# A Helical Minibinder Against LpoB

The target is penicillin-binding protein activator LpoB from Planctomycetota. The sequence used here may represent a single domain of the protein.

Target sequence: MDRPSIRHGMVLLTALAILTTPFFGCQSVLLTAMYLIKGTDIEPEYKGLKAKKVAVVCRPLVSLEYRNANVGRDLAKEINRLLQERVPKIKTVDDRKVAQWLDENTWDEYVEVGRAMKADMIVGVDLENFSILEGQTLYQGKANASIRLYDCKTGEVVFEKTLPRSVYPPNVPIPASDRTEPAFRREFVRVLADQIARHFYAHDPYADMAMDARALDK

Starting binder: QRESLERRLRFLQNEAVELYQIRRRRRRRNAGDDDDDDREEDARLYQRAQRKLMRRIRRVQRKLAQ

Here is the predicted structure of the unmutated complex.
């Protein structure tokens, strides 16, 4: 009754190949789902922010502030939000109160700010580079940051880390036609803030892959 | 201590040099292309950054003099 011609056989083989190819390409998604099944969270590198009163300050190089007004304020605000959401029982100092004090005062050491805020601890972030343009028509965020956590009572550094250079998106820049500059800047500040703040809360190592996929989808 | 303050002072002095060099490169790259409003805004931003650094330098110098 239904004898496939050579054309029918070729179409059938092509359709079968198309149907089977996606299964091999889905291995990355399946492996990602398996890693999301319990027990894969990375513990925080520092656990001592729980139930503490904490202030956050980002200090860009002054030459960076000259070109990028408010970058330190925006980054500190986003780190503050993440700590409030993710660290159990933390009490973060209002980022607007911190910003006001920084505008009104000259200071040298992060611990001075933490003591002025009556915080138990201060998260100090040094920002040495921050850019969002790759050439003139592409967006790719690049930043160099380091963390110093101080106990405000003793004045001691209790945690310190220099981060590897942040690059976002990690592989392919986003054309300027696909995103406005303010929108991309907000995206990068959020990514950078998470890369910094995650040292203080448990996090999923594969959330970066999911975040990158969502950023590209938008 | 005194050694820490001296390191801080050198760092701030290096920042001031870097700020000047960045401003100088921007003015050379944009020579003849900027309008008067852009030049005034850049000058205000540079002066703000300069004043911030000078206040920090002076503060460290006062601590070293104690």
């Amino acid at each position: 009754m239904d004898r496939p011609s050579i054309r029918h056989g070729m179409v059938l083989l092509t359709a079968l190949a198309i149907l089977t190819t996606p299964f091999f390409g889905c291995q990355s998604v399946l492996l990602t789902a398996m890693y999301l099944i319990k027990g894969t969270d990375i513990e925080p590198e520092y656990k001592g922010l729980k139930a503490k009163k904490v202030a956050v300050v980002c200090r860009p190089l002054v030459s960076l502030e000259y070109r990028n007004a408010n970058v330190g304020r925006d980054l500190a605000k986003e780190i503050n939000r993440l700590l409030q959401e993710r660290v159990p029982k933390i009490k973060t100092v209002d980022d607007r109160k911190v910003a006001q004090w920084l505008d009104e005062n000259t200071w040298d050491e992060y611990v001075e700010v933490g003591r002025a805020m009556k915080a138990d601890m201060i998260v100090g972030v040094d920002l040495e580079n921050f850019s969002i343009l790759e050439g003139q028509t592409l967006y790719q965020g690049k930043a160099n940051a380091s963390i110093r956590l101080y106990d405000c009572k003793t004045g001691e550094v209790v945690f310190e880390k220099t981060l590897p250079r942040s690059v976002y998106p990690p592989n392919v820049p986003i054309p300027a036609s696909d995103r406005t500059e303010p929108a991309f800047r907000r995206e990068f500040v959020r990514v950078l803030a998470d890369q910094i703040a995650r040292h203080f809360y448990a996090h999923d190592p594969y959330a970066d892959m999911a975040m990158d996929a969502r950023a590209l989808d938008k | 201590q005194r050694e820490s303050l001296e390191r801080r002072l050198r760092f701030l002095q290096n920042e001031a040099v870097e700020l000047y060099q960045i401003r100088r490169r921007r003015r050379r790259r944009n020579a003849g292309d900027d309008d008067d409003d852009d030049r005034e805004e850049d000058a205000r931003l540079y002066q703000r950054a300069q004043r911030k650094l000078m206040r920090r330098i002076r503060r460290v110098q006062r601590k070293l003099a104690q």

The site has two parts. One stretch of the target presents the nonpolar side chains of Leu61 and Val62 and the aromatic ring of Tyr66. The other is polar and acidic, with Thr106 and Asp108 in a loop and Glu112 nearby.

The binder has 66 residues and meets the site with two helices. Helix 1 lays Phe11 and Glu15 against target Leu61, while helix 2 places Leu53 on target Val62 and directs Arg59 and Lys63 toward the acidic patch. Side chains from both helices gather around target Tyr66.

All structures and effects on binding described here are computed, and none has been measured. Each variant is built from and compared with the baseline, the best design up to that point. Mutations always refer to the binder.

## The target surface from Leu61 to Glu112

Glu15Val/Asp42Ile is a far poorer predicted binder than the starting design. In the baseline, binder Glu15 hydrogen-bonds to the backbone of target Val62, and binder Asp42 both touches and hydrogen-bonds to target Tyr66. Valine and isoleucine side chains cannot form such bonds, a plausible reason why the variant has no reliable placement on the target. The cost of each mutation is not separated here.

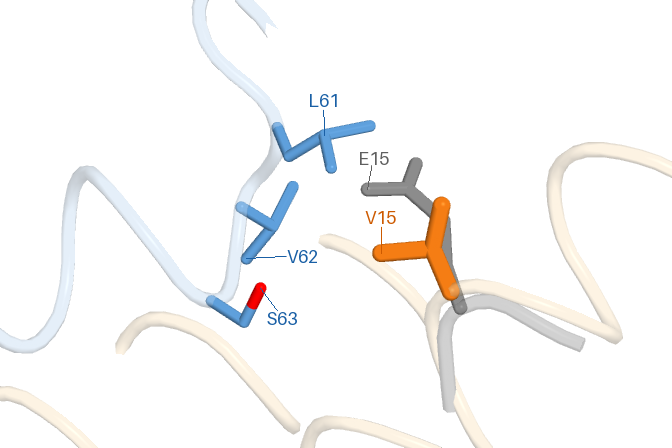
Glu15Val, overlaid on the earlier pose near target Leu61, Val62 and Ser63, with the old side chain in gray, the new one in orange and target residues in blue. Dashes in these pictures mark polar contacts in a single prediction; the text goes by what most predictions agree on, which may be fewer bonds.

Leu19Trp/Arg23Met/Arg56Trp/Lys63Asn ranks far lower. Before the change, binder Leu19 rests on target Tyr66 and Lys63 pairs with target Asp108 and Glu112, whereas Arg23 and Arg56 only graze the site. The variant's pose is too uncertain to read. Crowding by the tryptophans and the loss of positive charge near the acidic patch are both possible causes.

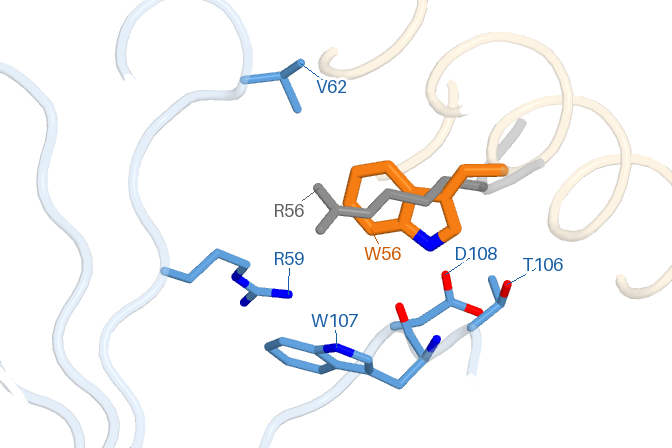
Arg56Trp, superimposed on the earlier pose, with target Arg59, Val62, Thr106, Trp107 and Asp108.

Arg8Tyr/Val17Gln/Asp34Gly/Arg59Lys is predicted to impair binding. In the baseline, binder Arg8 lies near the like charge of target Arg59, and the binder's own Arg59 forms salt bridges with target Asp108 and Glu112. Binder Val17, in helix 1, and Asp34, in the loop, have no lasting contact. Removing a repulsion might be expected to help, but no dependable pose emerges, and the responsible mutation cannot be identified.

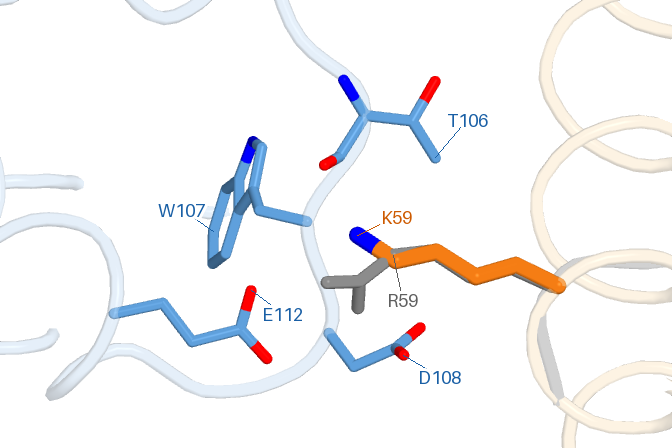
Binder Arg59Lys, placed on the earlier pose beside target Thr106, Trp107, Asp108 and Glu112.

## The helices around target Tyr66

Leu19Pro is predicted to destabilize the complex severely. Binder Leu19 supplies a nonpolar surface for target Tyr66 from within helix 1. Proline lacks the backbone NH needed for helical hydrogen bonding, so it probably distorts the helix as well as changing that contact. The variant finds no clear binding position.

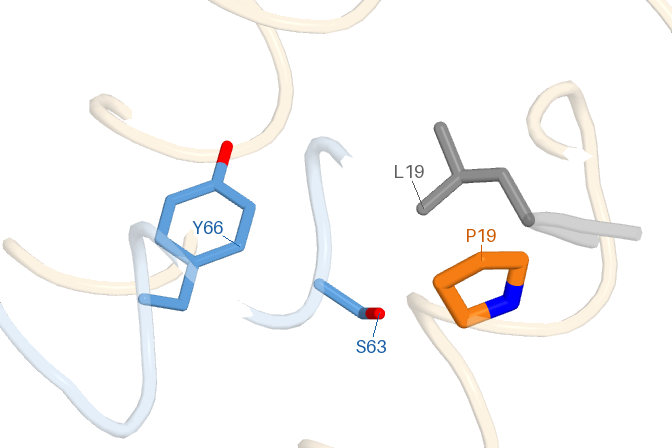
Leu19Pro beside target Ser63 and Tyr66.

Asp42Leu ranks far below the starting design, which remains the baseline. Leucine has roughly the branched shape of aspartate but cannot accept a hydrogen bond from the hydroxyl of target Tyr66, and the pose becomes uncertain. This single mutation suggests that the polar group at binder position 42 matters. A tyrosine offers both a ring and a hydroxyl, and they suit different partners.

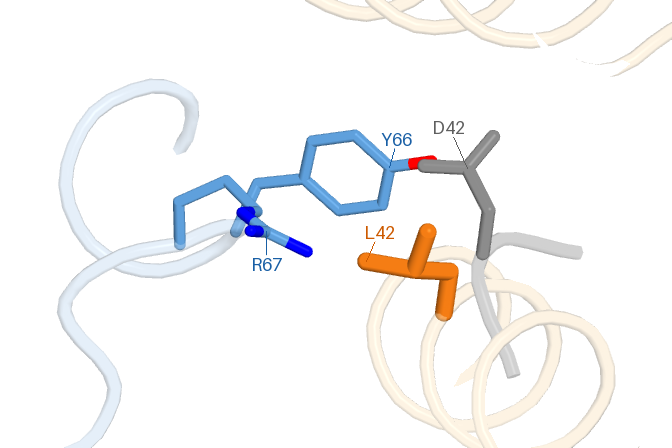
Asp42Leu with target Tyr66 and Arg67.

## The acidic patch and the rim of the interface

With Ser4Ala/Arg24Gln/Arg59Lys/Gln61Glu, the modelled interface improves, and this variant becomes the baseline. Of the mutated positions, only 59 contacts the target steadily. Lysine gives up the arginine's contacts with target Asp108, keeps those with Thr106 and Glu112, and adds a hydrogen bond to the Thr106 backbone. Target Asp108 now pairs with binder Arg8 and no longer with Lys63, while binder Arg56 touches it and bonds to the backbone of target Trp107.

This rearrangement may explain the gain. However, Arg59Lys also occurs in an earlier variant that ranks lower, so it cannot take the credit alone.

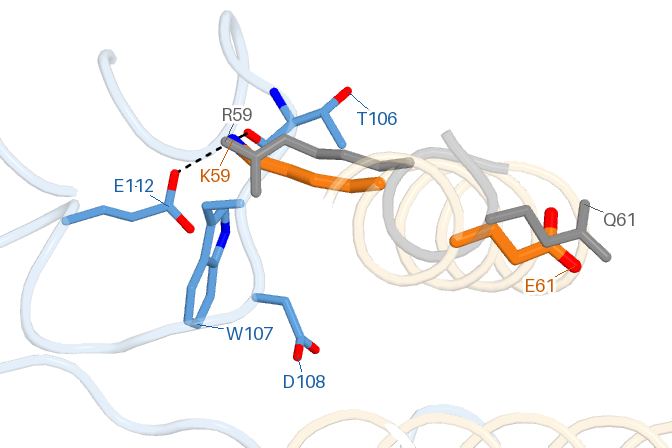
Binder Arg59Lys and Gln61Glu, with target Thr106, Trp107, Asp108 and Glu112.

Leu19Val/Lys52Glu is a better predicted binder, and both mutations are carried forward. Val19 lies against target Ser63 and Tyr66, as the leucine does in the preceding baseline. Position 52 loses its salt bridge to target Glu65 and now only brushes Val62. Elsewhere, binder Glu15 gains a hydrogen bond to target Ser63, and binder Glu18 settles against Ser63 and pairs with target Arg67.

Binder Arg8 leaves both target Arg59 and Asp108, and binder Arg26 loses a hydrogen bond to target Tyr66. The smaller valine may let helix 1 sit differently, although the charge reversal could also drive the shift.

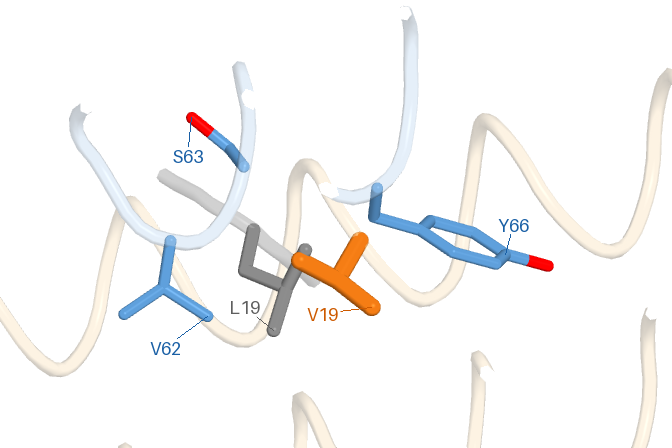
Leu19Val alongside target Val62, Ser63 and Tyr66.

Ala16Gln ranks higher and joins the baseline. Neither side chain at this helix 1 position makes a persistent contact with the target, so the contacts do not explain the gain.

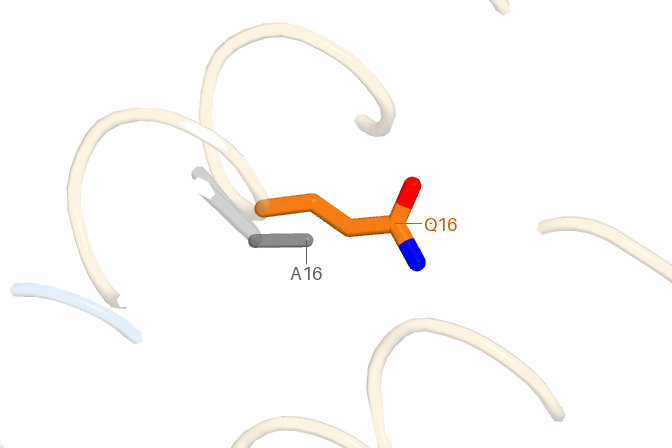
Ala16Gln, with no target residue close enough to be drawn.

## The nonpolar contacts

Under Leu53Glu/Arg56Phe, the modelled interface deteriorates sharply. Binder Leu53 covers target Val62 in the baseline, while Arg56 makes only glancing contact with target Arg59 and Val62. The variant cannot be placed with confidence. Putting a carboxylate against a nonpolar side chain is a likely cost, since it sheds water without gaining a partner, but the phenylalanine may contribute too.

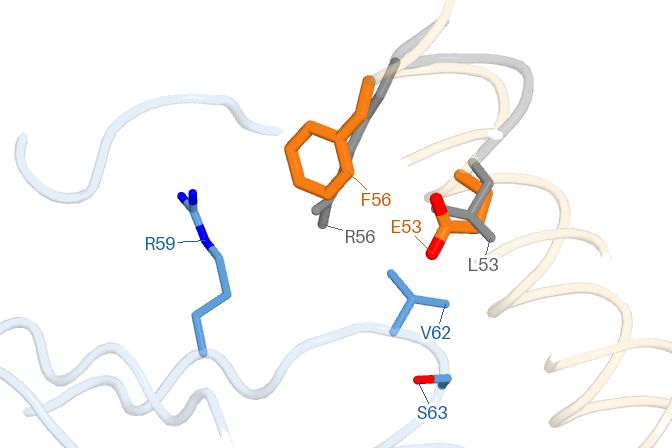
Leu53Glu and Arg56Phe near target Arg59, Val62 and Ser63.

Phe11Ile/Tyr46Gly is a poorer predicted binder. Binder Phe11 leans on target Leu61, a contact that isoleucine does not maintain. Binder Tyr46 lies against target Tyr66, which glycine hardly reaches, and glycine also tends to weaken helices. New contacts from binder Glu15 and Glu18 to target Ser63 apparently do not make up for the missing rings.

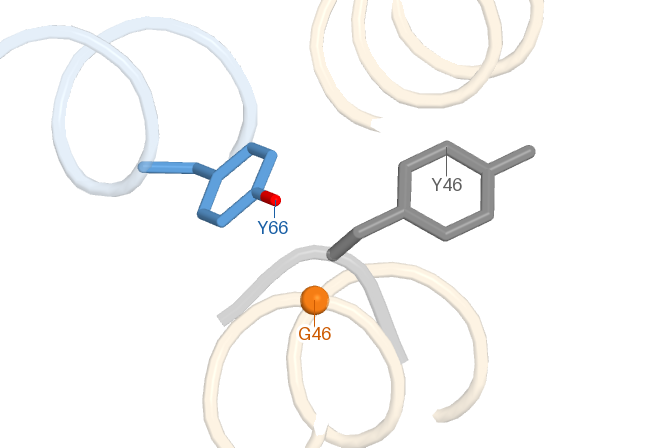
Tyr46Gly next to target Tyr66.

## Helix positions outside the contact surface

Arg28Ala ranks about level with the baseline and is not retained. Neither arginine nor alanine at this helix 1 position engages the target steadily, which fits the unchanged prediction.

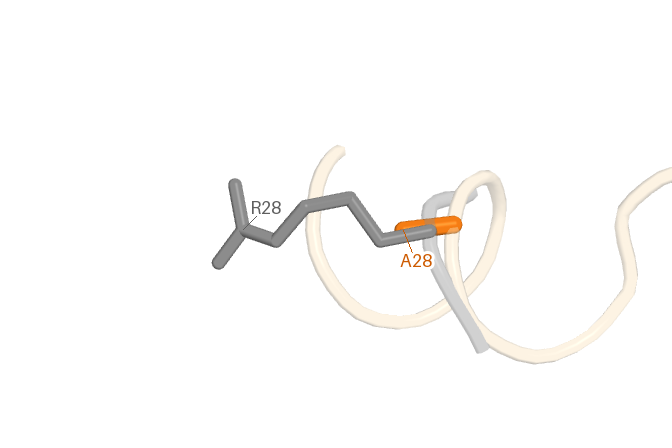
Arg28Ala, with no target residue near enough to show.

Gln47Arg leaves predicted binding essentially unchanged, and the baseline keeps its glutamine. Although it follows Tyr46 in helix 2, position 47 has no regular target contact with either side chain. Successive helical residues point about 100 degrees apart, so sequence neighbors can have very different roles.

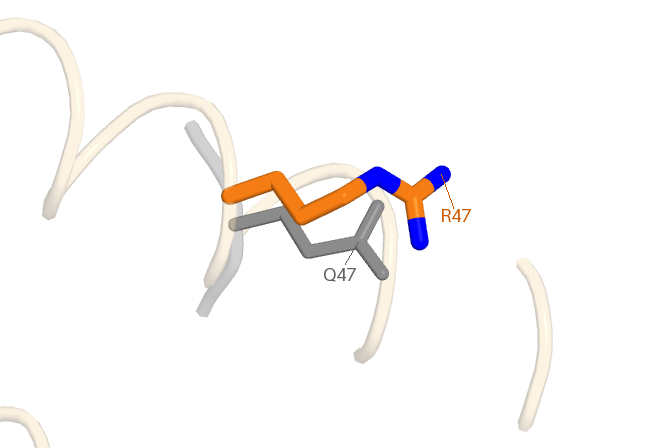
Gln47Arg, with no target residue within drawing range.

## Polar contacts at target Tyr66, Arg67 and Asp108

Arg26Tyr is predicted to impair binding. In the current baseline, binder Arg26 hydrogen-bonds to the backbone of target Tyr66 and Arg67, whereas tyrosine simply rests against Arg67. That target arginine also switches its salt bridge from binder Glu18 to Asp42, which loses its packing against Tyr66. A ring seems a poor substitute for a long, flexible hydrogen-bond donor here.

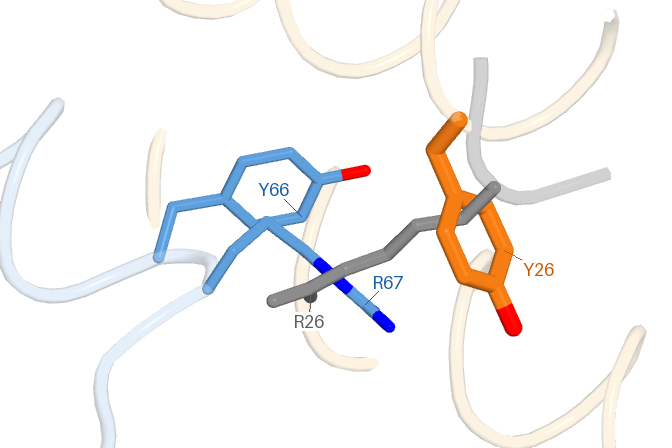
Arg26Tyr beside target Tyr66 and Arg67.

Glu18Gln/Arg26Gln/Arg55Ser/Lys59Tyr ranks far lower. On helix 1, the glutamines scarcely meet the target, giving up the salt bridge to Arg67 and the backbone bonds at Tyr66 and Arg67. On helix 2, baseline Arg55 and Lys59 both pair with target Asp108, and Arg55 also bonds to the Trp107 backbone. In their place, Ser55 hydrogen-bonds to target Thr106, and Tyr59 spreads over target Thr106, Trp107 and Asp108 and bonds to Glu112.

Binder Arg8 returns to target Asp108, and to the like charge of target Arg59. Binder Glu15 loses a bond to target Ser63, and Val19 and Asp42 no longer press against target Tyr66. The new contacts appear not to offset such widespread losses, though no single mutation can be blamed.

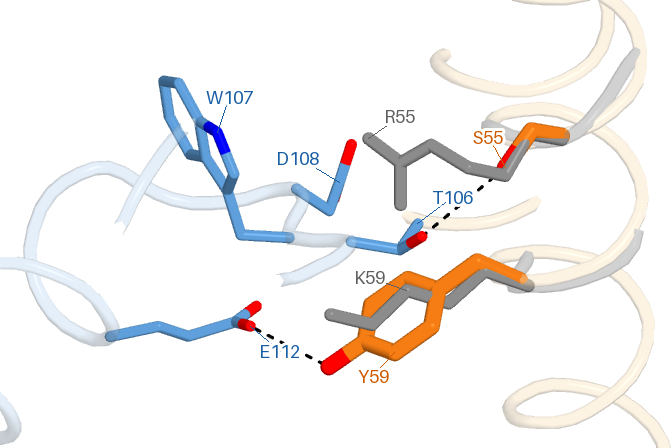
Arg55Ser and Lys59Tyr with target Thr106, Trp107, Asp108 and Glu112, the old binder overlaid on the new pose.

Asp42Met is predicted to destabilize the complex greatly. Aspartate sits against target Tyr66 and hydrogen-bonds to it, while methionine only skims it. Binder Val19 gains a contact with target Val62, which does not compensate. Together with the leucine variant, this suggests that even a flexible nonpolar side chain cannot stand in for the carboxylate.

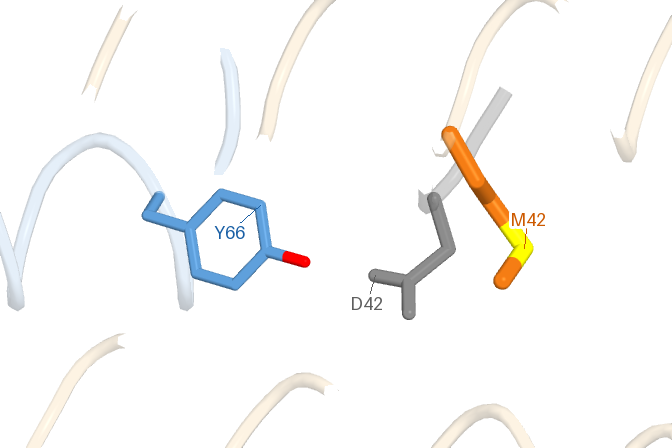
Asp42Met next to target Tyr66.

With Arg25Phe/Arg26His, the modelled interface deteriorates. Position 25 has no stable target contact before or after. His26 touches target Tyr66 but lacks the arginine's backbone bonds, and binder Glu15 loses its bond to the backbone of target Val62. The resemblance to Arg26Tyr points to position 26, although an effect of Phe25 is not excluded.

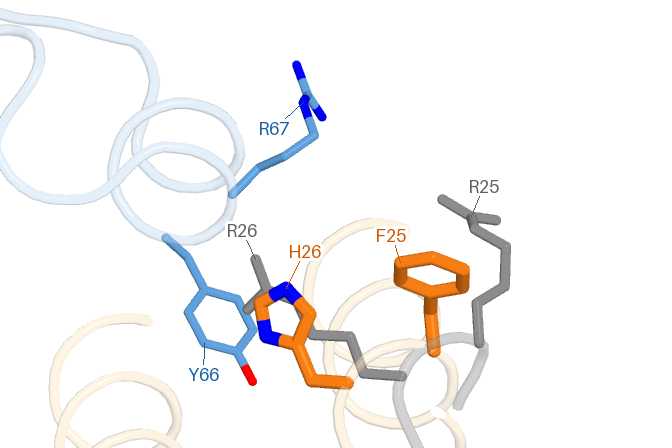
Arg25Phe and Arg26His, with target Tyr66 and Arg67.

## The interface as a whole

The best design is the baseline established by Ala16Gln. It carries Ser4Ala/Ala16Gln/Leu19Val/Arg24Gln/Lys52Glu/Arg59Lys/Gln61Glu, ranks far higher than the starting design, and has a confidently predicted interface.

Final binder: QREALERRLRFLQNEQVEVYQIRQRRRRRNAGDDDDDDREEDARLYQRAQRELMRRIRKVERKLAQ

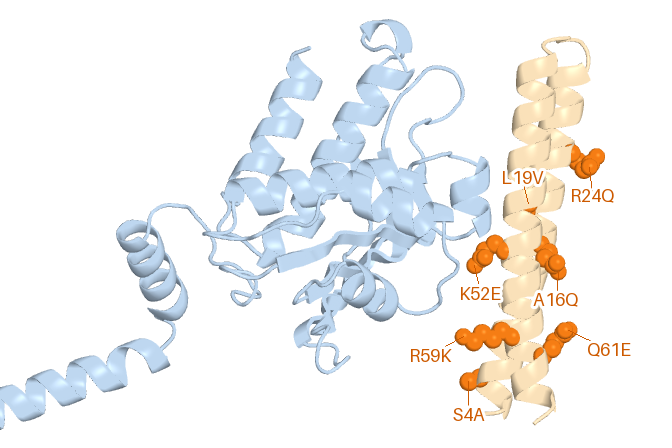
The final complex, with the target in pale blue, the binder in pale orange and side chains that differ from the start as orange spheres.

The predictions favor a binder that surrounds target Tyr66 with packing surface while satisfying its polar groups. Binder Val19, Ile22, Arg23, Leu45 and Tyr46 provide the surface, Asp42 provides a hydrogen-bond acceptor, and Arg26 reaches the target backbone. Single mutations give direct support for keeping Asp42 and Arg26.

Evidence for the remaining positions comes from contacts and combined mutations. It favors an aromatic side chain at binder position 11 for target Leu61, and a nonpolar one at 53 for target Val62. Glutamates at 15 and 18 suit the target's Val62 backbone, Ser63 and Arg67. Positive side chains on helix 2 complement the acidic region, with binder Arg48 meeting target Asp103, and Arg55 and Lys59 meeting target Asp108. Gln16 is also favored, for reasons the contacts do not reveal.

The predictions disfavor a nonpolar residue at 42, proline at 19 and a ring at 26. Less certainly, they argue against a charge at 53, against removing the aromatic side chains at 11 and 46 together, and against exchanging several charged interface residues for neutral ones.